The target is the disease resistance R13L4/SHOC-2-like LRR domain-containing protein from Rotaria.

Target sequence: MFNSNLNWDGIPTKIKRAIETSLEHLDEHKFILNDTNIEFIDDYCWDLITCHLKQLLYMNMAHNKLKNLPSHISNLIHLKTLNLTNNHLEKLPPAIISLSHLRILKLGHNHLCSLPRSFGSLKSLEILDLTGNDLHEDSLTNDFFQLSNIYWM

Starting nanobody, numbered sequentially along the chain: QVQLQESGGGLVQAGGSLRLSCAKSGRGYIIFSMGWFRQAPGKEREFVAAITWSRGSTNYADSVKGRFTILRDKGMNTAYLQMNSLEPEDTAVYYCAAILKNPANRSVGKFWGQGTQVTVSS

Predicted structure:
């Protein structure tokens, strides 16, 4: 309704509603798509999100079945909070390090066995949750230790 | 209960040496890495050195390269920071830190020691 010029053909209802809700409340800079059993978000949906919601500060996609997070995430350059708790992620895209304003990153209860190189360059990071993943001694890079102001969950 | 037990600080003349130790106590946690930060009065806490536990890969702040050496003893769950050619600018509280995994709930976190004072007189 609020963006009648958008092509909604083929967009899953749950994703359409999340985008519409964010557009109705643009001044809140939030995208919420948690607890919806979504297994993937295709490139067109990501293009809609990153083109029309590029001022997002908060993204919650917790409690879904996502196996991947595409490089489109780097287009959300203002993002401060990203919640991906309880998904099926096996890796993070290297592009995630471009989120230079990211303060809260919740990745608990996924299947991560490594983190991208240069993950320590996320210097704004204040809260990081890696609980319940498949990390081992070799999963962390040398620069990860330098993240001095992190409160772990 | 996990603790990082620090020792080795103190007062030393410029040009001298000190060796800091940091031992992880407590059962059940896996060490991923250990290292040191330092904080001088009125300044932000800054990274000094770190070592990965499995591979022993090291990383150093530019201000201490060539003068400080970080080592680990996996059997003692202990890291050591050998500080040579100390300068008055190295005066700070040195805080050991460790990245640890609790295998029971698979949590990963950073743990901090209480800090130890290093004072380098001119």
């Amino acid at each position: 309704m609020f963006n009648s010029n958008l092509n909604w053909d083929g967009i899953p209802t749950k994703i359409k509603r999340a985008i519409e809700t964010s557009l109705e409340h643009l001044d809140e800079h939030k995208f919420i798509l948690n607890d919806t059993n979504i297994e993937f978000i295709d490139d067109y949906c990501w293009d809609l999100i990153t083109c029309h919601l590029k001022q997002l500060l908060y993204m919650n996609m917790a409690h879904n079945k996502l196996k991947n997070l595409p490089s489109h995430i780097s287009n959300l350059i203002h993002l401060k909070t990203l919640n991906l708790t309880n998904n099926h992620l096996e890796k993070l895209p290297p592009a995630i390090i471009s989120l230079s304003h990211l303060r809260i990153l919740k990745l608990g209860h996924n299947h991560l066995c490594s983190l991208p190189r240069s993950f320590g360059s996320l210097k704004s990071l204040e809260i990081l949750d890696l609980t319940g993943n498949d990390l081992h001694e070799d999963s962390l890079t040398n620069d990860f230790f330098q993240l001095s102001n992190i409160y772990w969950m | 209960q996990v603790q990082l037990q620090e020792s080795g600080g103190g007062l030393v003349q410029a040009g001298g040496s000190l060796r800091l130790s940091c031992a992880k106590s407590g059962r059940g946690y896996i060490i991923f890495s250990m290292g040191w930060f330092r904080q001088a009065p009125g300044k932000e806490r800054e990274f000094v050195a770190a070592i990965t536990w499995s591979r022993g890969s090291t990383n150093y702040a530019d201000s201490v390269k060539g003068r400080f050496t970080i080592l680990r003893d996996k059997g003692m769950n202990t890291a050591y920071l050998q500080m040579n050619s100390l300068e008055p600018e190295d005066t700070a509280v040195y805080y050991c830190a460790a990245i640890l995994k609790n295998p029971a709930n698979r949590s990963v976190g950073k743990f901090w020691g209480q800090g130890t004072q290093v004072t380098v007189s001119s």

Every structure and binding outcome here is computed, and none has been measured.

What R55K produces in the starting nanobody is essentially unaltered predicted binding. In CDR2, R55 lies against target D138 and forms a salt bridge with it, and lysine does the same. Either long, positively charged side chain appears to suit this aspartate. The starting sequence remains the template, the best design so far and the basis for the next.

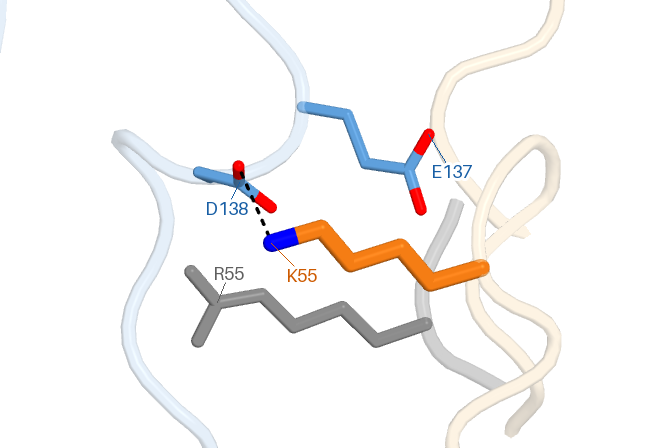
R55K near target E137 and D138, with the old side chain in gray, the new one in orange and target residues in blue. Here and below, any dashes link polar atoms that lie close in one sampled model; the text goes by what most predictions agree on, which may be fewer bonds.

With S33M installed, the binder is predicted to bind more tightly. The small CDR1 serine only grazes target F145, whereas methionine rests against target L140, N142 and F145. Its flexible, nonpolar side chain probably fills space beside the leucine and phenylalanine that serine leaves open. This design becomes the template.

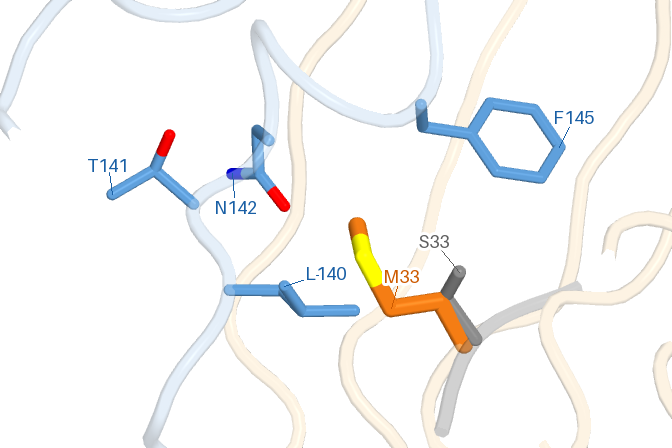
S33M with target L140, T141, N142 and F145.

With G35F+I99W in place, the binder is predicted to fall far short of the template. Before the change, G35 in CDR1 just reaches target F145, while I99 in CDR3 sits against target F144, F145 and W152. The variant cannot be placed reliably on the target. Two added aromatic groups may crowd this region, but their effects cannot be separated, and both are dropped.

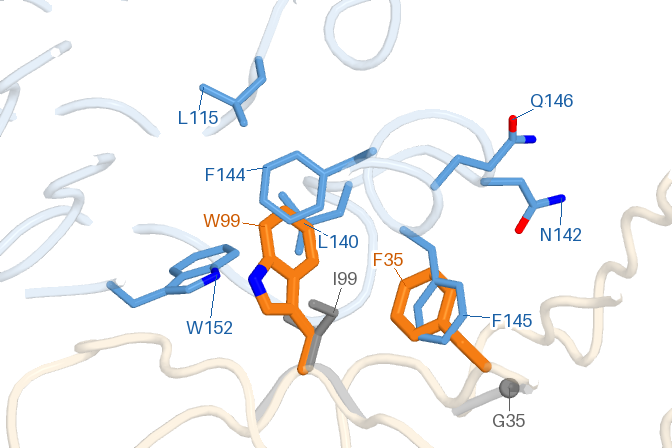
G35F+I99W overlaid on the template's pose, with target residues including F144, F145 and W152.

The T52Y+A97W variant is predicted to bind less strongly. In CDR2, tyrosine replaces a marginal contact with target N142 by hydrogen bonds to the backbone of target T141 and N142. In CDR3, however, tryptophan loses the contact A97 makes with target F145 and finds no stable alternative. Binder F37 and I99 also lose F145, although binder N59 gains it. Disturbed packing around that ring may outweigh the new hydrogen bonds, and the template stands.

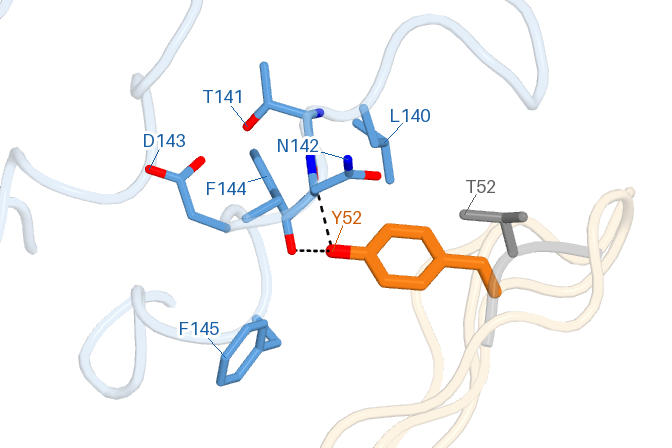
T52Y from T52Y+A97W, beside target residues L140 through F145.

What I31R+S107H produces is much weaker predicted binding. CDR1 position 31 only brushes target E137, whether it is isoleucine or arginine. In CDR3, S107 lies against target T131, while histidine hydrogen-bonds to T131 and to the backbone of target M153. These apparent gains do not explain the decline, and neither substitution is kept.

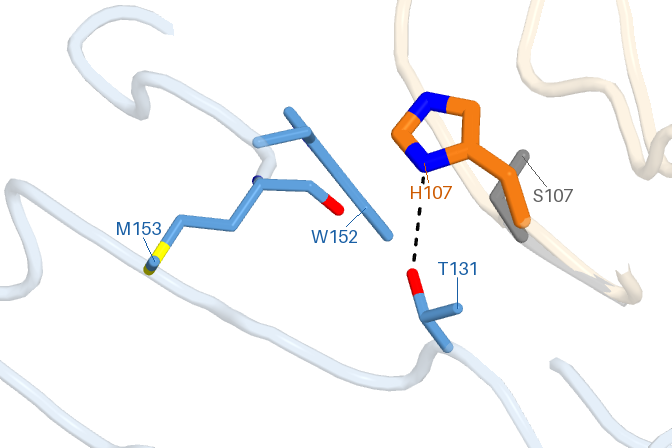
S107H from I31R+S107H, with target T131, W152 and M153.

With G35L+T52Y installed, the binder is expected to be about equivalent. Leucine trades glycine's faint contact with target F145 for an equally faint one with target S148. Y52 hydrogen-bonds to the backbone of target T141, N142, F144 and F145, but binder framework residues F37 and F47 lose contacts around target F145 and Q146. Gains and losses may cancel, and the template is unchanged. Since Y52 is tolerated here, A97W looks the likelier liability in the earlier pair.

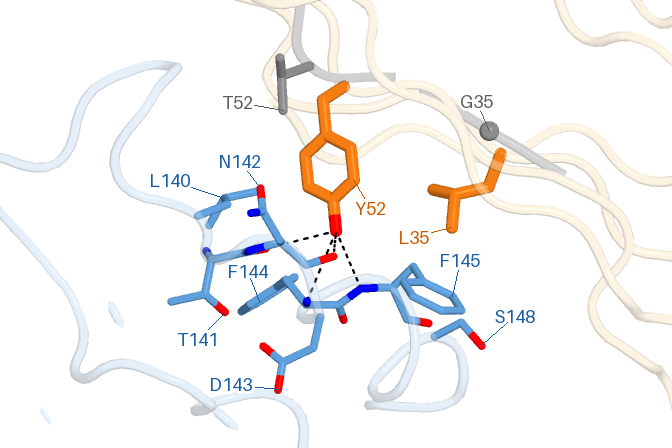
G35L+T52Y with target residues L140 through F145 and S148.

With K110I in place, the binder outperforms the template by a wide margin in the prediction. The CDR3 lysine hydrogen-bonds to the backbone of target F145 and L147 and touches target W152. Isoleucine gives up those bonds and nestles against target F144, F145 and W152. A branched hydrocarbon likely suits this aromatic cluster better than a charged group that is costly to remove from water. Elsewhere, binder S54 and R55 gain backbone hydrogen bonds to target E137, while some framework contacts fade. K110I joins S33M in the template.

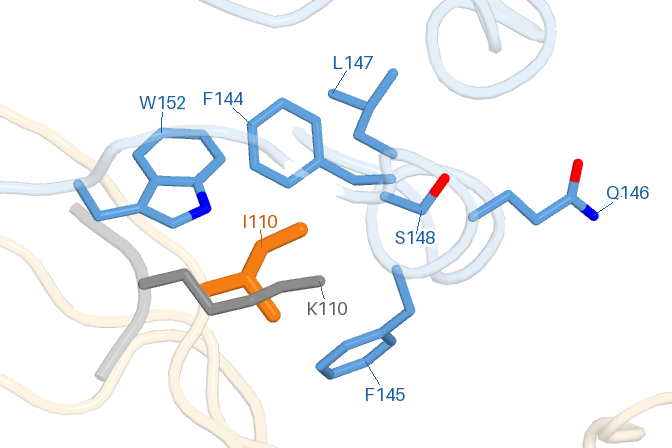
K110I with target F144, F145, Q146, L147, S148 and W152.

The R55N variant is expected to bind less strongly. R55 now provides a backbone hydrogen bond to target E137 as well as its salt bridge to target D138, and the shorter, neutral asparagine hardly reaches either. Given that lysine is tolerated, the missing ingredients seem to be charge and reach. Arginine stays.

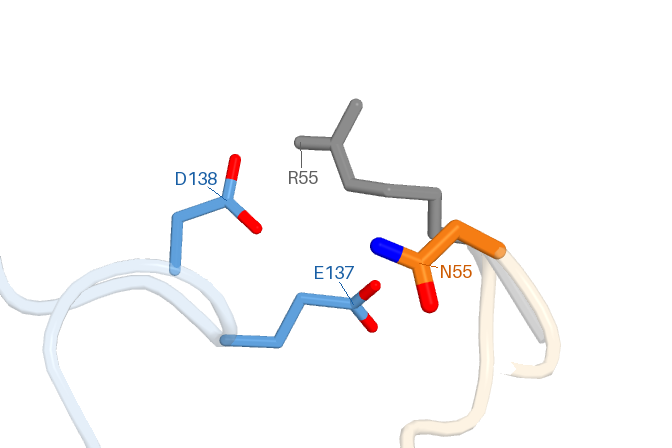
R55N with target E137 and D138.

What S107G+G109R produces is tighter predicted binding. Glycine at 107 gives up serine's contact with target T131 and only skims target L130 through G132. Arginine at 109 settles against target W152, which the old glycine scarcely reached. Arginine's long chain and flat, charged tip are well suited to an aromatic face, and G107 may let CDR3 adjust, but neither can be credited alone. Both enter the template.

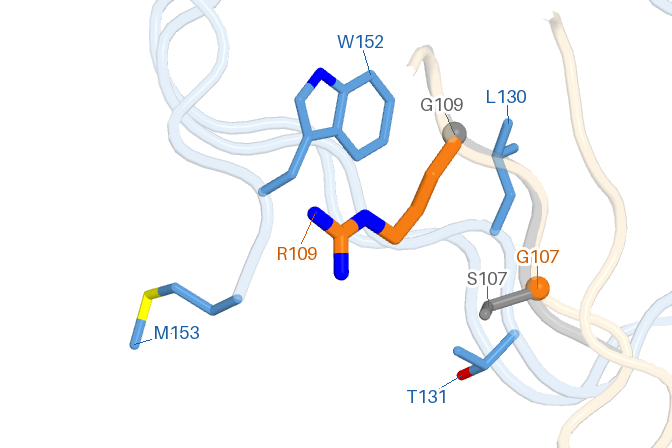
S107G+G109R with target L130, T131, W152 and M153.

With A97Y installed, the binder is predicted to be far inferior. Alanine fits against target F145, whereas the much larger tyrosine keeps only a glancing contact. Neighboring contacts rearrange, with binder M33 losing target T141 and N142. Together with the earlier tryptophan, this suggests that position 97 has no room for an aromatic ring. Alanine is retained.

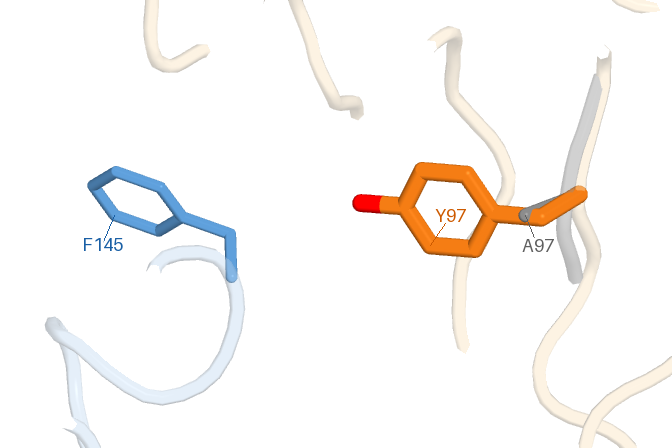
A97Y beside target F145, with the template overlaid on the variant's pose.

With T52V in place, the binder is expected to match the template. T52 now lies at the fringe of target E137, and the similarly shaped valine makes closer contact with it. The threonine hydroxyl seems dispensable, but a methyl group beside a glutamate brings no evident benefit, so the template keeps T52.

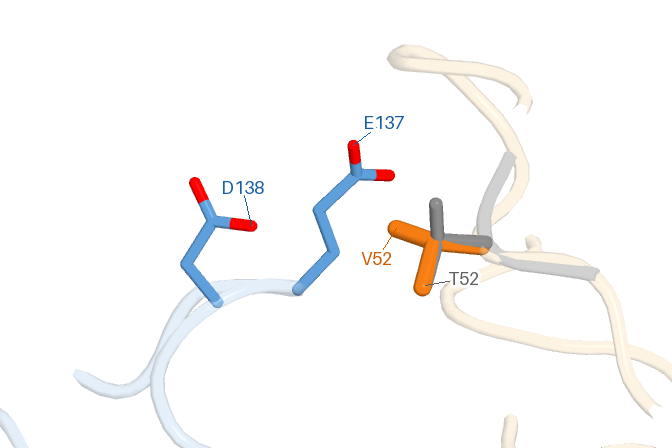
T52V with target E137 and D138.

The I99P variant is predicted to bind far less strongly. Proline touches the same target residues as isoleucine, L140, F144 and F145, so the local contacts alone do not explain the result. Its ring restricts the backbone and removes an amide hydrogen, which may distort the base of CDR3. Contacts do shift elsewhere, including loss of the backbone hydrogen bond between binder S54 and target E137. I99 stays.

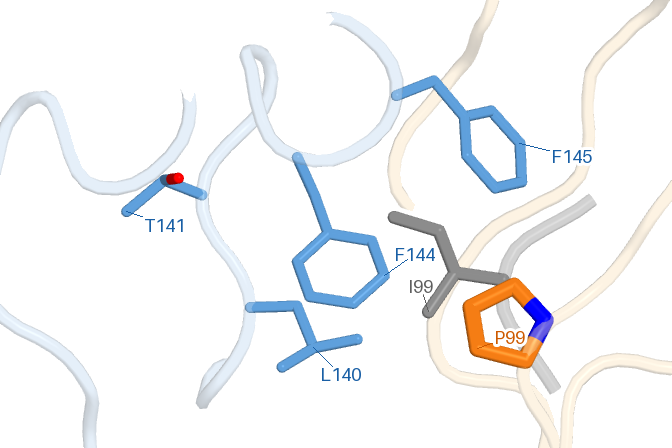
I99P with target L140, T141, F144 and F145.

What F32P+N59D produces is weaker predicted binding. The CDR1 phenylalanine spans target L135, H136, E137 and L140, while proline reaches only E137 and L140. In CDR2, aspartate turns a slight contact with target N142 into a hydrogen bond. Losing the ring's coverage may cost more than that bond returns, although the pair leaves this uncertain. Neither is adopted.

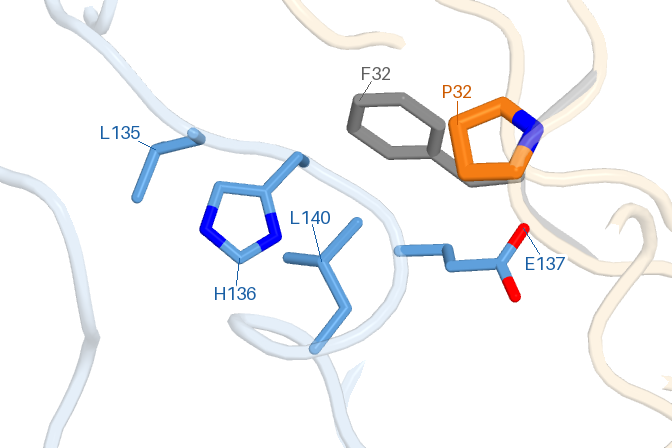
F32P from F32P+N59D, with target L135, H136, E137 and L140.

With M33T+R109G installed, the binder is expected to be inferior. Threonine keeps target F145 but loses methionine's contacts with target T141 and N142, and glycine all but lets go of target W152. Both changes shorten side chains introduced in earlier improvements, so either or both could be responsible. The template keeps M33 and R109.

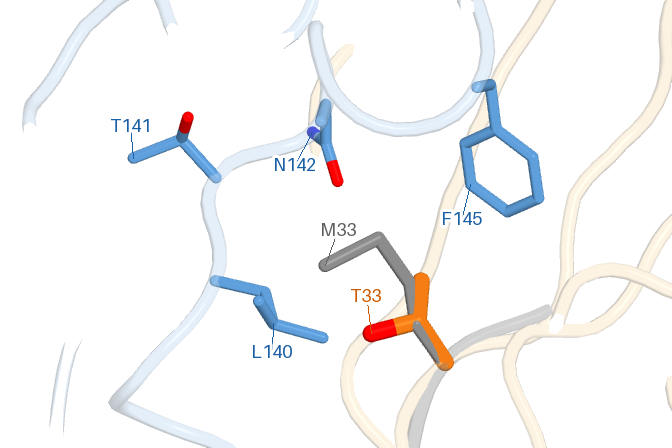
M33T from M33T+R109G, with target L140, T141, N142 and F145.

With R55K in place, this time on the current template, the binder is predicted to perform about as well. Lysine preserves both the salt bridge to target D138 and the backbone hydrogen bond to target E137. This again points to a need for positive charge that either residue can meet. R55 remains.

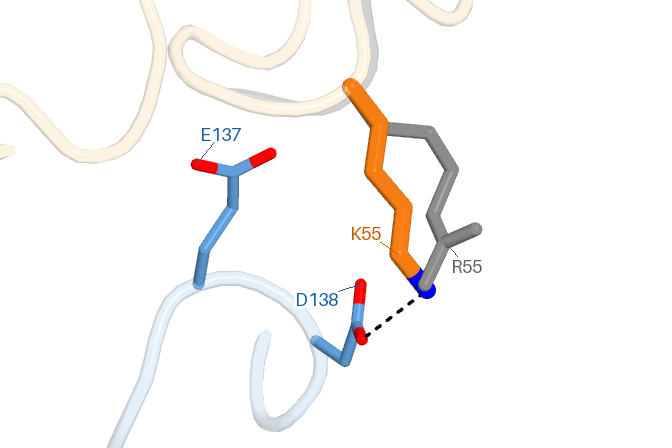
R55K in the current template, with target E137 and D138.

The N105Y+R106F variant is expected to bind far less strongly. In the template, these CDR3 residues hold a target loop: N105 touches T131 and pairs backbone to backbone with G132, while R106 hydrogen-bonds to the backbone of G132 and N133 and forms a salt bridge with D134. The variant yields no dependable bound structure. Phenylalanine cannot supply arginine's charge or side-chain hydrogen bonds, a plausible cause, though tyrosine may also contribute. Both are discarded.

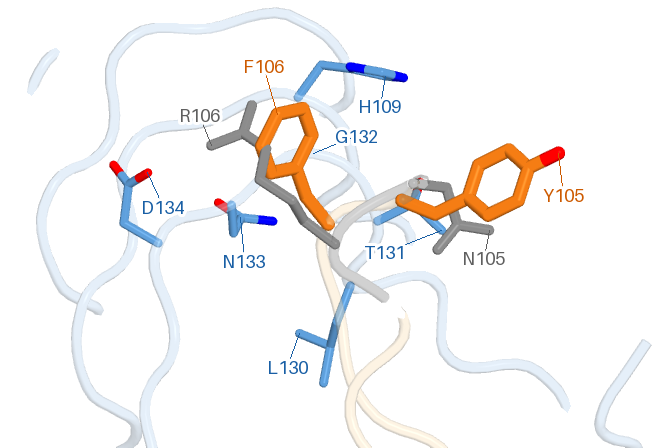
N105Y+R106F overlaid on the template's pose, with target H109 and L130 through D134.

What F32H produces is much weaker predicted binding. Histidine keeps target H136 and E137 but loses phenylalanine's contacts with target L135 and L140, and binder V108 shifts from L135 to L140. A smaller, polar ring probably makes a poor partner for these leucines. The proline variant also loses L135, which supports a need for a large hydrophobic side chain here. F32 is retained.

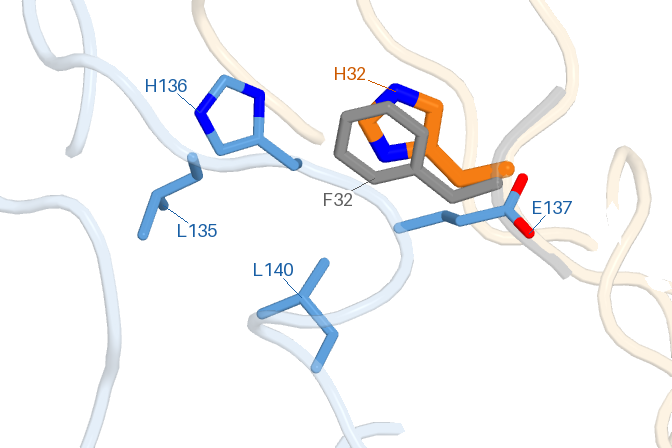
F32H with target L135, H136, E137 and L140.

With R109P installed, the binder is predicted to be far inferior. Arginine's contact with target W152 disappears, and proline only brushes target M153. Binder S54 also loses its backbone hydrogen bond to target E137. As with glycine at this position, W152 loses a partner, and proline may additionally bend CDR3 unfavorably. The template is unchanged.

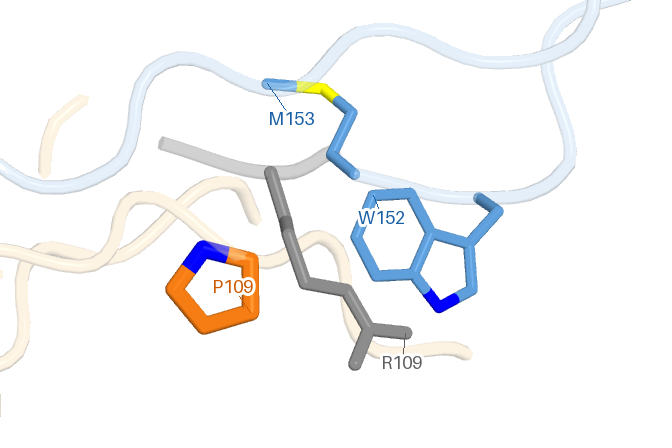
R109P with target W152 and M153.

The best design overall carries S33M+S107G+G109R+K110I. It is predicted to bind far better than the starting nanobody, with a confidently modelled interface.

Final sequence: QVQLQESGGGLVQAGGSLRLSCAKSGRGYIIFMMGWFRQAPGKEREFVAAITWSRGSTNYADSVKGRFTILRDKGMNTAYLQMNSLEPEDTAVYYCAAILKNPANRGVRIFWGQGTQVTVSS

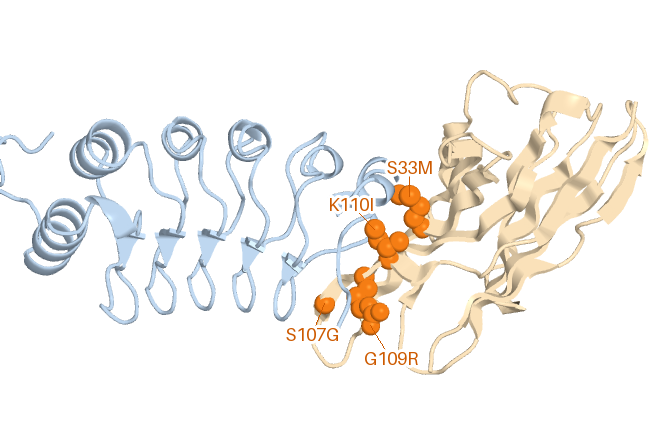
The final complex, with the target in pale blue, the binder in pale orange and the side chains that differ from the start as orange spheres.

The predictions favor a binder that covers the target's hydrophobic surface, formed by L135, L140, F144, F145 and W152, with well-fitted nonpolar side chains. Isoleucine at binder position 110 gives the clearest gain, against the aromatic cluster. Methionine at 33 and isoleucine at 99 flank target F145, and phenylalanine at 32 spans the two target leucines. Position 97 is best left small. Arginine at 109 adds contact with target W152, although its benefit appears only in combination with glycine at 107.

Around that surface, the predictions favor positive charges facing the target's aspartates: arginine or lysine at binder position 55 for D138, and arginine at 106 for D134, with N105 and R106 also hydrogen-bonding to the target loop's backbone. Position 52 is comparatively permissive. They disfavor aromatic bulk at 97, proline at 99 or 109, histidine at 32, a short neutral residue at 55, and paired aromatic substitutions at 35 and 99 or at 105 and 106. Extra hydrogen bonds alone do not reliably improve predicted binding, especially when the fit around target F145 suffers.